The target is a carrier domain-containing protein from Pseudomonas.

Target sequence: MVSSLERVEIEREVIEILSGSLMQSDRLIGSDSQLVKDLYVDSIVLIEMILELNERFGIELFEVEVAEWKTVREICRSVESCIVQKL

Starting binder: MERRFALLRSFGIIFVAFDIHGDGREFLREIRRDMLRELDAAGDPERLEAFAERLKEAIREEFRLIYARFESSRKRRRARRVRDRLIERFDQ

Co-folded model of the target and the binder:
Amino acid sequence: MVSSLERVEIEREVIEILSGSLMQSDRLIGSDSQLVKDLYVDSIVLIEMILELNERFGIELFEVEVAEWKTVREICRSVESCIVQKL
Amino acid sequence: MERRFALLRSFGIIFVAFDIHGDGREFLREIRRDMLRELDAAGDPERLEAFAERLKEAIREEFRLIYARFESSRKRRRARRVRDRLIERFDQ
């Protein structure tokens, strides 16, 4: 069970990780931002992001969920789901 | 069982990330297929560890091929760092 406040915090941390990996202002990254088309994430950056997310949130993201990622919102949903499943 | 899940998760991440940009897709797909075969067998722990060592070596070689295409020292250093983090997961 993830509250609305926890969901906002997850999104903020995800955007911080993306901002750091992409060397872009977090103000330019929103939940509708597309990883490839808007943010130009390449394969090495994506792997680094996933490893950072796993470490930051103490989770293990699954291939089937990662395969469906197109936007930041989907990353946040996967992180939230993994946190709930871990509990 | 925990070892098998760690291998599967680490590989899945690599496979998906490379699939988006077409980097090493055929190579990683074949290794993923071999891994699923090894996990489906009633696995001998020695056999699983031998496969894990082969996997780490394959990852090192594939990353070397990928970063050789980079023209930026910064991108190459990032790729080596990412490679080392991935390989460390297989030793956990």

All structures and effects on binding described here are computer predictions, not measurements.

## Step 1

What does Phe63Asn + Arg74Phe do to the binder, whose Phe63 rests against target Ile44 and Arg74 against target Met23?

Predicted affinity falls sharply, and the starting design remains the incumbent. The model finds no reliable binding arrangement. Small, polar asparagine probably covers Ile44 poorly, though either swap could be responsible.

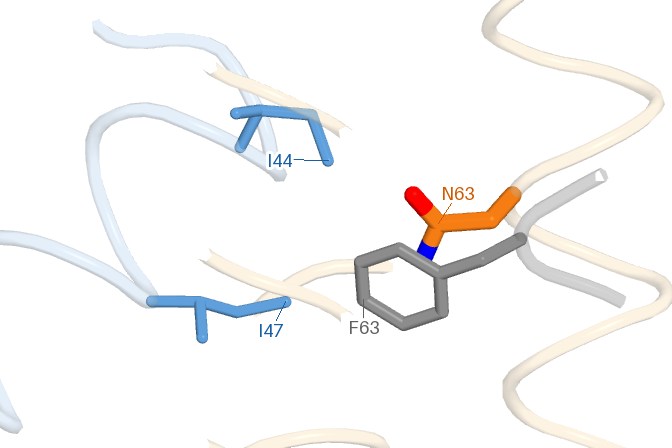
Phe63Asn near target Ile44 and Ile47, with the old side chain gray, the new one orange and target residues blue. Here and below, any dashes link polar atoms that lie close in one sampled model; the text counts only contacts that most of the models share.

## Step 2

How does Ala17Ile + Phe63Leu fare, given that Ala17 sits against target Ser43, Leu46 and Ile47, and Phe63 against Ile44?

It ranks far lower, with no dependable complex. Both swaps stay hydrophobic, so shape may be the trouble: branched isoleucine could crowd the space alanine fits.

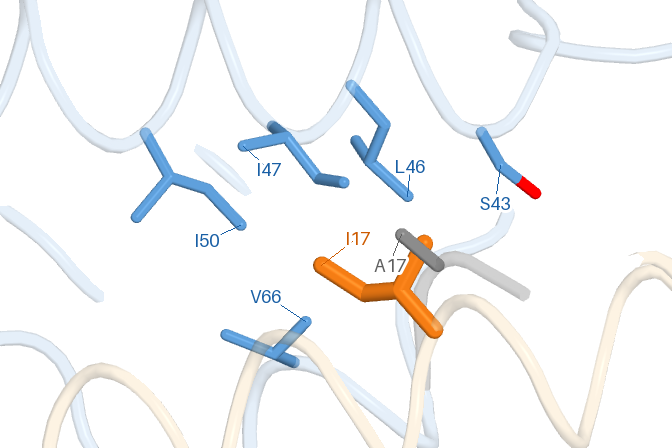
Ala17Ile near target Ser43, Leu46 and Ile47.

## Step 3

What follows from Asp23Leu + Arg74Met + Arg85Asn? Asp23 hydrogen-bonds to target Ser43, Arg74 touches target Met23, and Arg85 lies on Leu51 while forming salt bridges with Glu52 and Glu55.

The combination is computed to be very unfavorable, and its placement is uncertain. Leucine's side chain cannot hydrogen-bond, and asparagine lacks the charge to pair with glutamates.

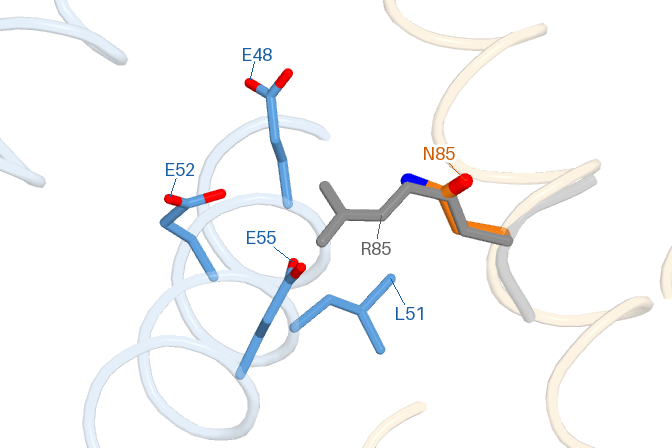
Arg85Asn near target Leu51, Glu52 and Glu55.

## Step 4

What about Ala6Arg + Phe70Leu, where Ala6 has no steady contact and Phe70, in a loop, only grazes target Ile44?

Predicted affinity rises, making this the incumbent. Neither new residue steadily touches the target, although the backbone of binder Ala17 gains a hydrogen bond to target Ser43. Any benefit seems indirect.

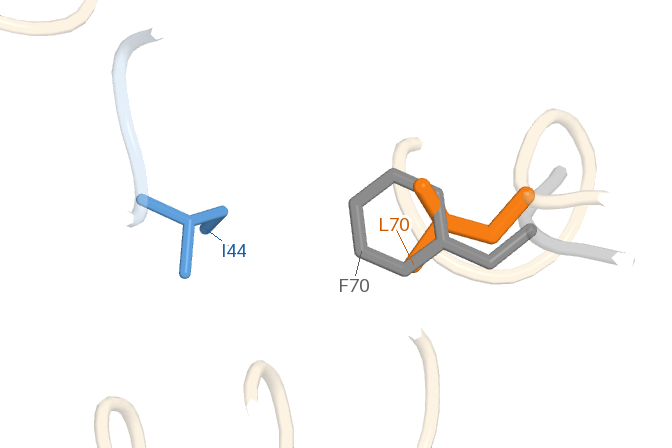
Phe70Leu near target Ile44.

## Step 5

How does the binder respond to Arg9Gly + Ile13Lys + Leu86Met, at residues that contact target Phe62, Ile50 and Ile47, respectively?

These swaps are expected to hurt, and no trustworthy complex emerges. Glycine may loosen the first helix, while lysine brings a charge to hydrophobic Ile50.

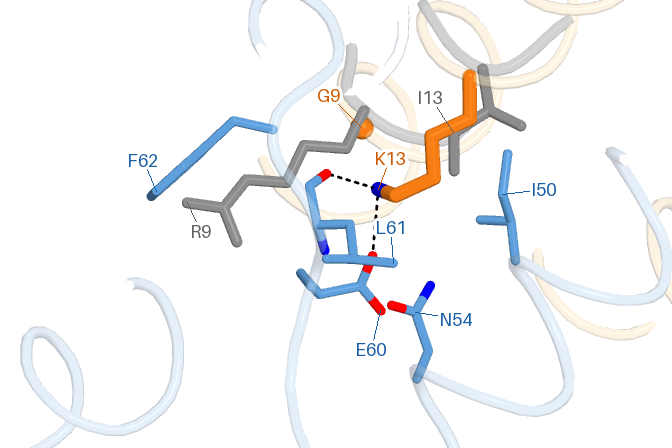
Ile13Lys and Arg9Gly near target Ile50, Glu60 and Phe62.

## Step 6

Where does Ile66Glu + Val82Ser lead? Both original residues lean on target Ile44, and Val82 also meets Ile47 and Glu48.

Predicted affinity decreases steeply, and the binder cannot be placed reliably. Polar groups are probably poor partners for these isoleucines, and the new glutamate may also be repelled by the acidic target.

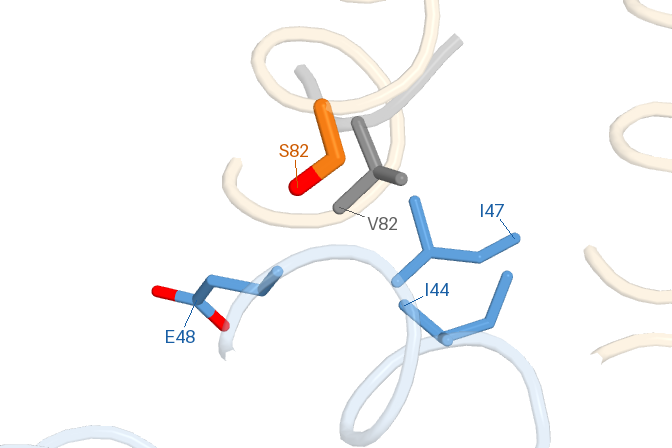
Val82Ser near target Ile44, Ile47 and Glu48.

## Step 7

What happens with Ala17Pro + Arg78Met? Ala17 nestles against target Ser43, Leu46 and Ile47, its backbone hydrogen-bonding to Ser43. Arg78 touches target Ile44, pairs with Glu48 and hydrogen-bonds to the Ser21 backbone.

The variant ranks much lower, without a convincing docked structure. Proline likely disturbs the first helix, and methionine cannot reproduce arginine's polar links.

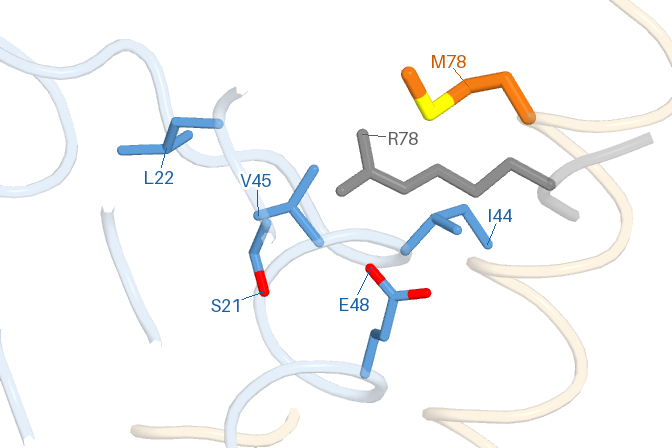
Arg78Met, laid onto the earlier design's pose, near target Ser21, Ile44 and Glu48.

## Step 8

How does Ile13Ala + Ile20Lys + Glu62Ala compare, when Ile13 contacts target Ile50, Ile20 contacts target Leu46, and Glu62 has no steady partner?

Predicted affinity increases, and this becomes the incumbent. Ala13 touches target Phe62, while Lys20 lies along Val66 and Ala67 and hydrogen-bonds to the backbones of Ala67 and Trp69. Binder Ile14 and Ala79 pick up target Ile47 and Ile44, respectively, though Arg74 leaves Met23. Lysine's reach to backbone oxygens is a plausible source of the gain, but no swap is tested alone.

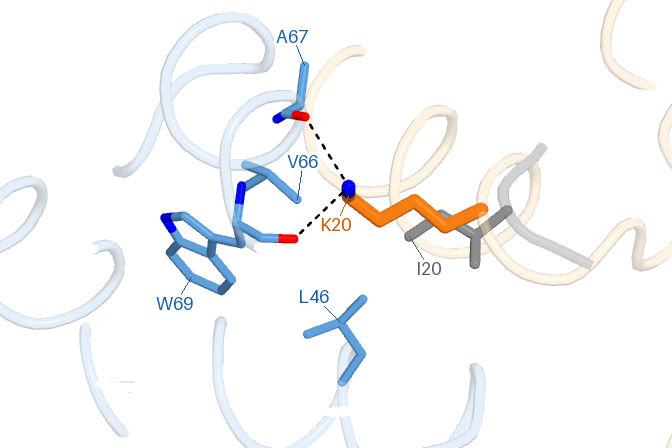
Ile20Lys near target Leu46, Val66, Ala67 and Trp69.

## Step 9

What comes of Lys20Asn + Leu86His? Lys20 holds the target's Ala67 and Trp69 backbones, while Leu86 just brushes target Ile47 and Leu51.

The pair is expected to hurt badly, leaving the binding arrangement unresolved. Asparagine may be too short for those hydrogen bonds, and histidine too polar for its hydrophobic neighbors.

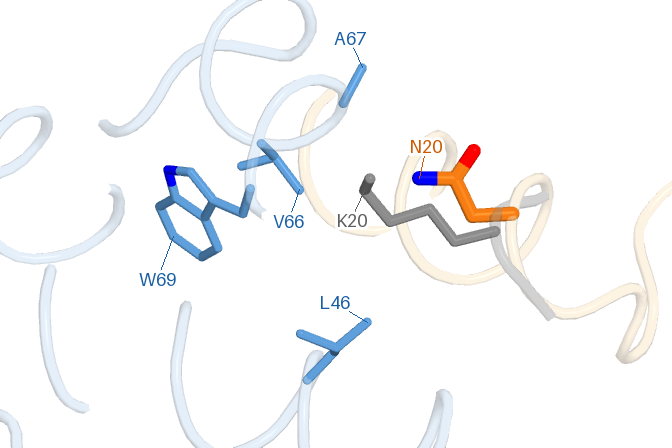
Lys20Asn near target Val66, Ala67 and Trp69.

## Step 10

And Gly12Lys + Arg89Phe, with Gly12 scarcely reaching target Glu63 and Arg89 resting on target Leu51?

Predicted affinity falls a long way, with no reliable complex to inspect. Lysine might not fit where glycine sits, or phenylalanine might suit this acidic edge poorly. The earlier contacts do not settle it.

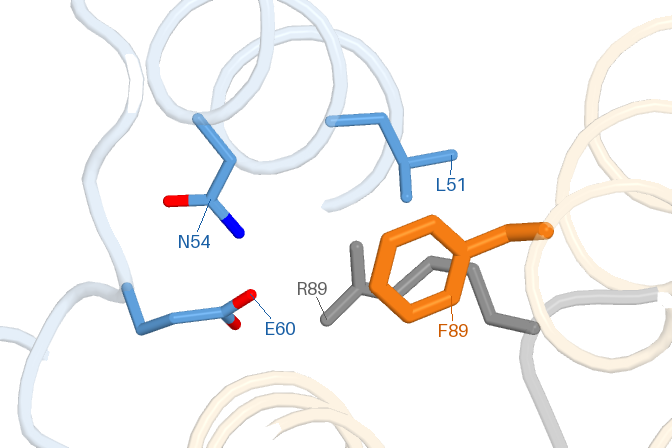
Arg89Phe near target Leu51, Asn54 and Glu60.

## Step 11

What is the effect of Arg6Leu + Lys20Phe + Asp23Phe? Arg6 has no steady contact, Lys20 bonds to the target backbone at Ala67 and Trp69, and Asp23 bonds to target Ser43.

The set is computed to be unfavorable. Phe20 settles against target Val36, Val41 and Leu46, and binder Leu8 gains target Phe62, but Leu6 and Phe23 find no partner. Binder His21 loses its hydrogen bond to Val41, and Ile14 leaves Ile47. The new packing apparently cannot repay the lost hydrogen bonds.

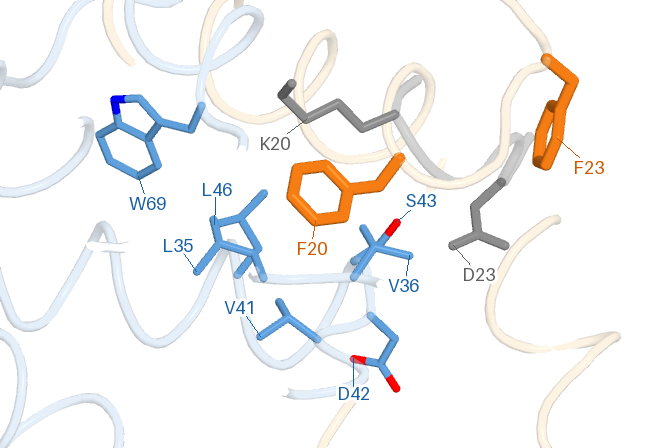
Lys20Phe and Asp23Phe near target Val36, Val41, Ser43 and Leu46.

## Step 12

How does Ala13Met + Ala17Ser + Arg32Ile turn out? The alanines touch target Phe62 and Leu46, respectively, and Arg32, on the second helix, forms a salt bridge with target Glu63.

It ranks far below the incumbent. Met13 reaches target Ile50 and Glu63, and Ser17 meets Leu46 and Ile47, but Ile32 loses touch. The missing salt bridge, or a hydroxyl among hydrophobic residues, may outweigh the added contacts.

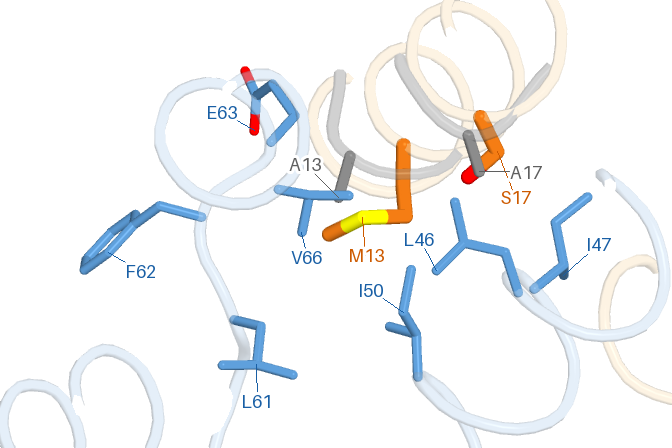
Ala17Ser and Ala13Met near target Leu46, Ile47, Ile50 and Glu63.

## Step 13

What does Asp23Met + Ala79Ser bring, where Asp23 hydrogen-bonds to target Ser43 and Ala79 sits against target Ile44?

Predicted affinity decreases. Both new residues only skim those partners, and Lys20 loses its bond to target Ala67, although Ala13 gains target Ile50. Each swap seems to mismatch its neighbor: nonpolar beside serine, polar beside isoleucine.

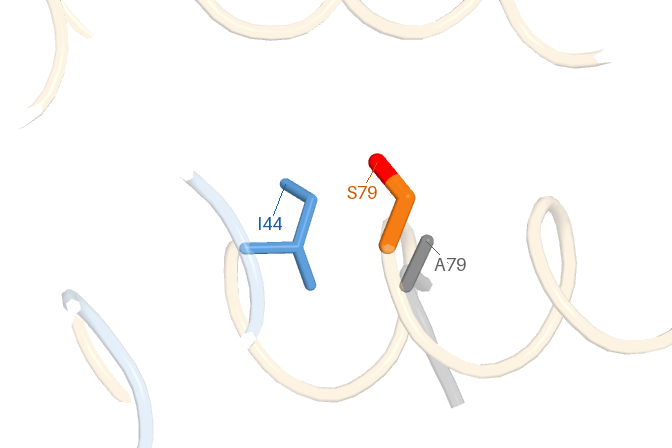
Ala79Ser near target Ile44.

## Step 14

How about Ser10Leu + Asp40Ala, given that Ser10 lightly touches target Glu60 and Asp40 has no steady contact?

The pair is expected to help and is carried forward. Leu10 grazes target Asn54, Ala40 stays off the interface, and Ala13 gains target Ile50. Contacts explain little here; both new residues favor helices, which may steady the binder.

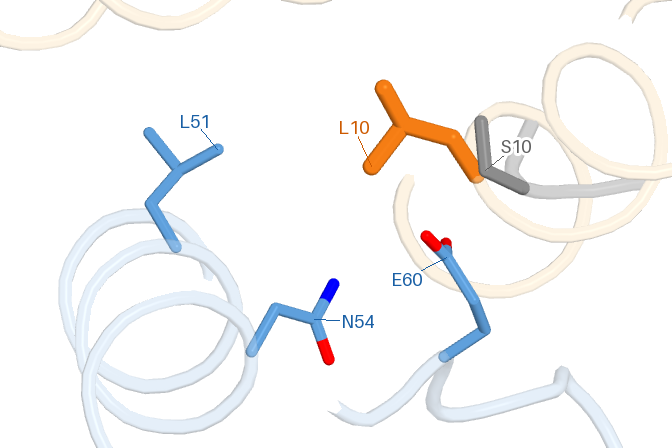
Ser10Leu near target Leu51, Asn54 and Glu60.

## Step 15

What results from Arg9Lys + Ala13Lys + Asp23Asn? Arg9 and Ala13 contact target Phe62, Ala13 also meets Ile50, and Asp23 bonds to Ser43.

This is computed to be strongly unfavorable. Both new lysines make only glancing contact around target Glu63, and Asn23 has no steady partner. Lys20 lets go of target Ala67, and Arg32 loses its salt bridge. A long, charged residue at 13 may push the binder out of position.

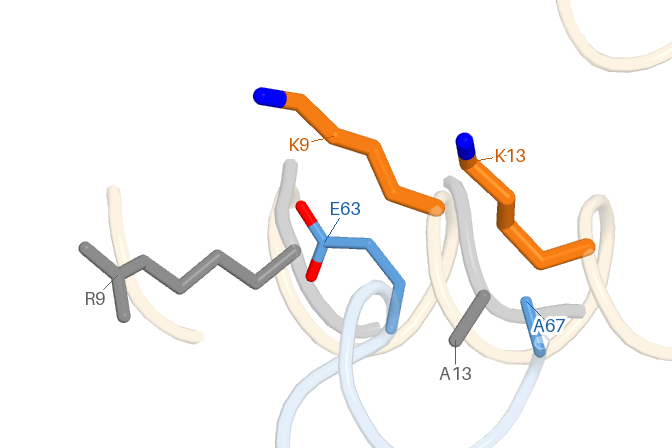
Ala13Lys and Arg9Lys near target Glu63 and Ala67, with the old binder laid onto the new pose.

## Step 16

Where does Ala13Glu + Arg32Gln + Ile66Leu land, with Ala13 against target Ile50 and Phe62, Arg32 paired with Glu63, and Ile66 on Ile44?

Predicted affinity falls heavily. Glu13 lies against target Ile50 and Leu61, Leu66 keeps Ile44, and Gln32 makes no steady contact. Binder Ile14 and Lys20 also lose packing. Removing a salt bridge while adding negative charge near the target's glutamates is a likely cause.

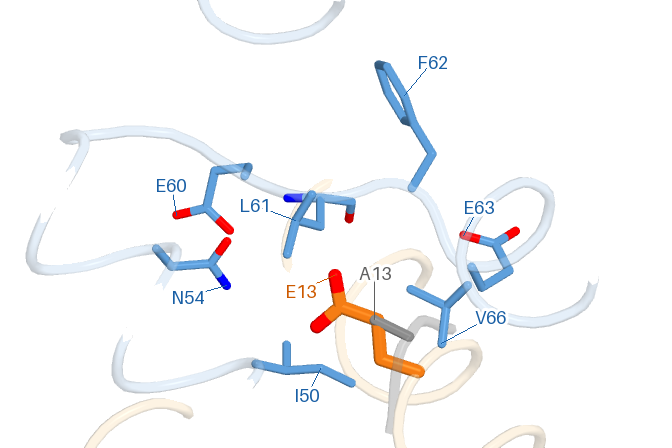
Ala13Glu near target Ile50, Glu60, Leu61 and Glu63.

## Step 17

What does Phe18His + Phe63Leu + Ala79Trp do? Phe18 covers target Ser43 and Ile47, Phe63 covers Ile44 and Ile47, and Ala79 adjoins Ile44.

It ranks much lower, and no credible complex forms. All three swaps alter the same hydrophobic cluster, where tryptophan may be too bulky and the others poor substitutes for phenylalanine.

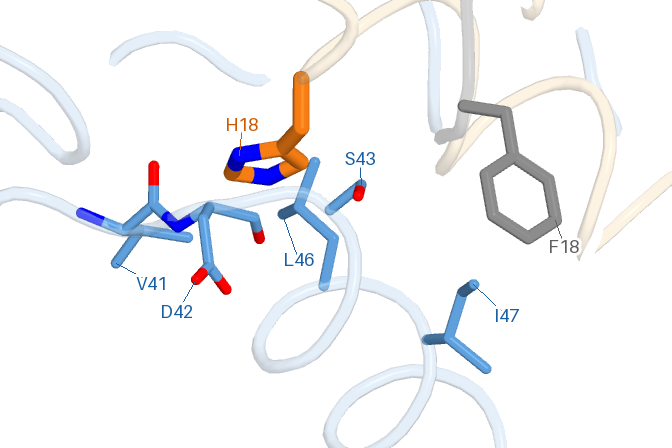
Phe18His, laid onto the earlier design's pose, near target Ser43 and Ile47.

## Step 18

How does Ile66Val + Tyr67Ile + Asp84Glu perform, when only Ile66 has a steady contact, with target Ile44?

Predicted affinity rises, giving a new incumbent. Val66 still touches Ile44, and the other two stay off the interface. The contacts do not explain the gain, which may arise within the binder's own fold.

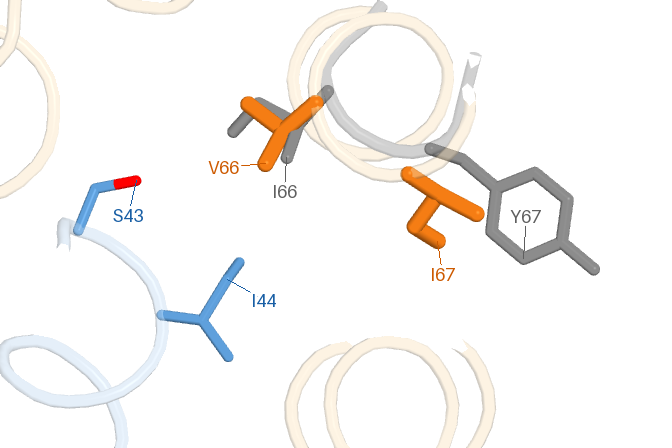
Ile66Val and Tyr67Ile near target Ser43 and Ile44.

## Step 19

What happens with Val16Ala + Glu49Asp, where Val16 meets target Glu63, Val66 and Ala67, and Glu49 has no steady partner?

Predicted affinity is essentially unchanged, so the incumbent stays. Ala16 keeps the same neighbors and Asp49 has none, while Lys20 adds target Leu46 and Arg78 adds Ile44. A smaller side chain seems sufficient at 16.

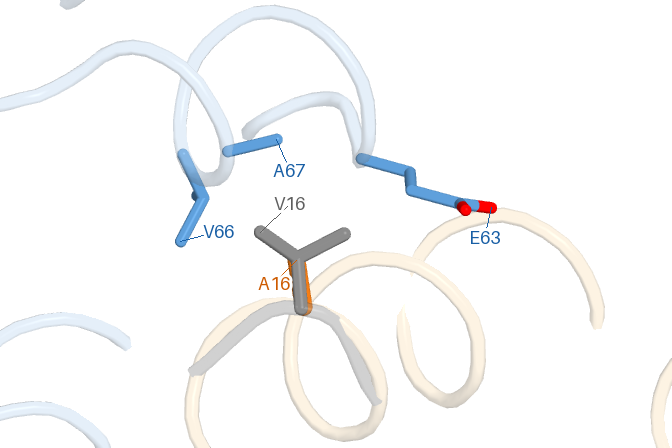
Val16Ala near target Glu63, Val66 and Ala67.

## What the target favors

The best design comes from step 18 and also carries the swaps of steps 4, 8 and 14. It ranks far above the start, with a confidently predicted interface.

Final binder: MERRFRLLRLFGAIFVAFDKHGDGREFLREIRRDMLRELAAAGDPERLEAFAERLKEAIREAFRLVIARLESSRKRRRARRVRERLIERFDQ

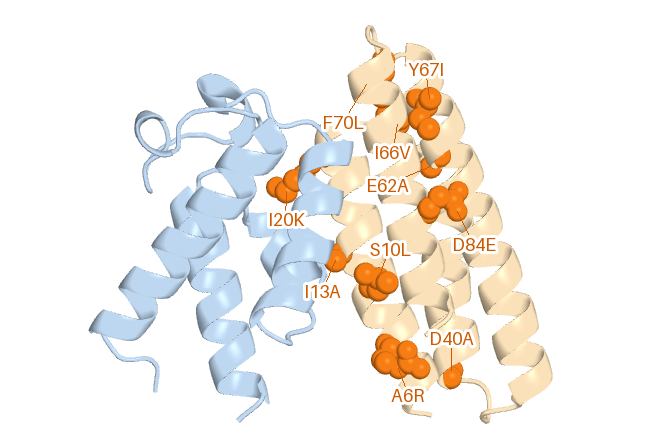
The final complex, with the target pale blue, the binder pale orange and side chains that differ from the start as orange spheres.

So what does this target want? The predictions favor hydrophobic cover for its Ile44, Leu46, Ile47, Ile50 and Leu51. The binder supplies phenylalanines at 18 and 63, aliphatic residues at 14, 66, 82 and 86, and small alanines at 13, 17 and 79. Either valine or alanine serves at 16.

Around that patch, they favor specific polar partners. Binder Arg32 pairs with target Glu63, Arg78 with Glu48, and Arg85 with Glu52 and Glu55. Lys20 reaches the target backbone at Ala67 and Trp69, His21 reaches it at Val41, and Asp23 bonds to Ser43.

The predictions discourage charged or polar residues on the hydrophobic patch, extra bulk at the three alanines, proline in the first helix, and giving up salt bridges or hydrogen bonds for more packing. Since every step combines swaps, these preferences for individual positions remain inferences.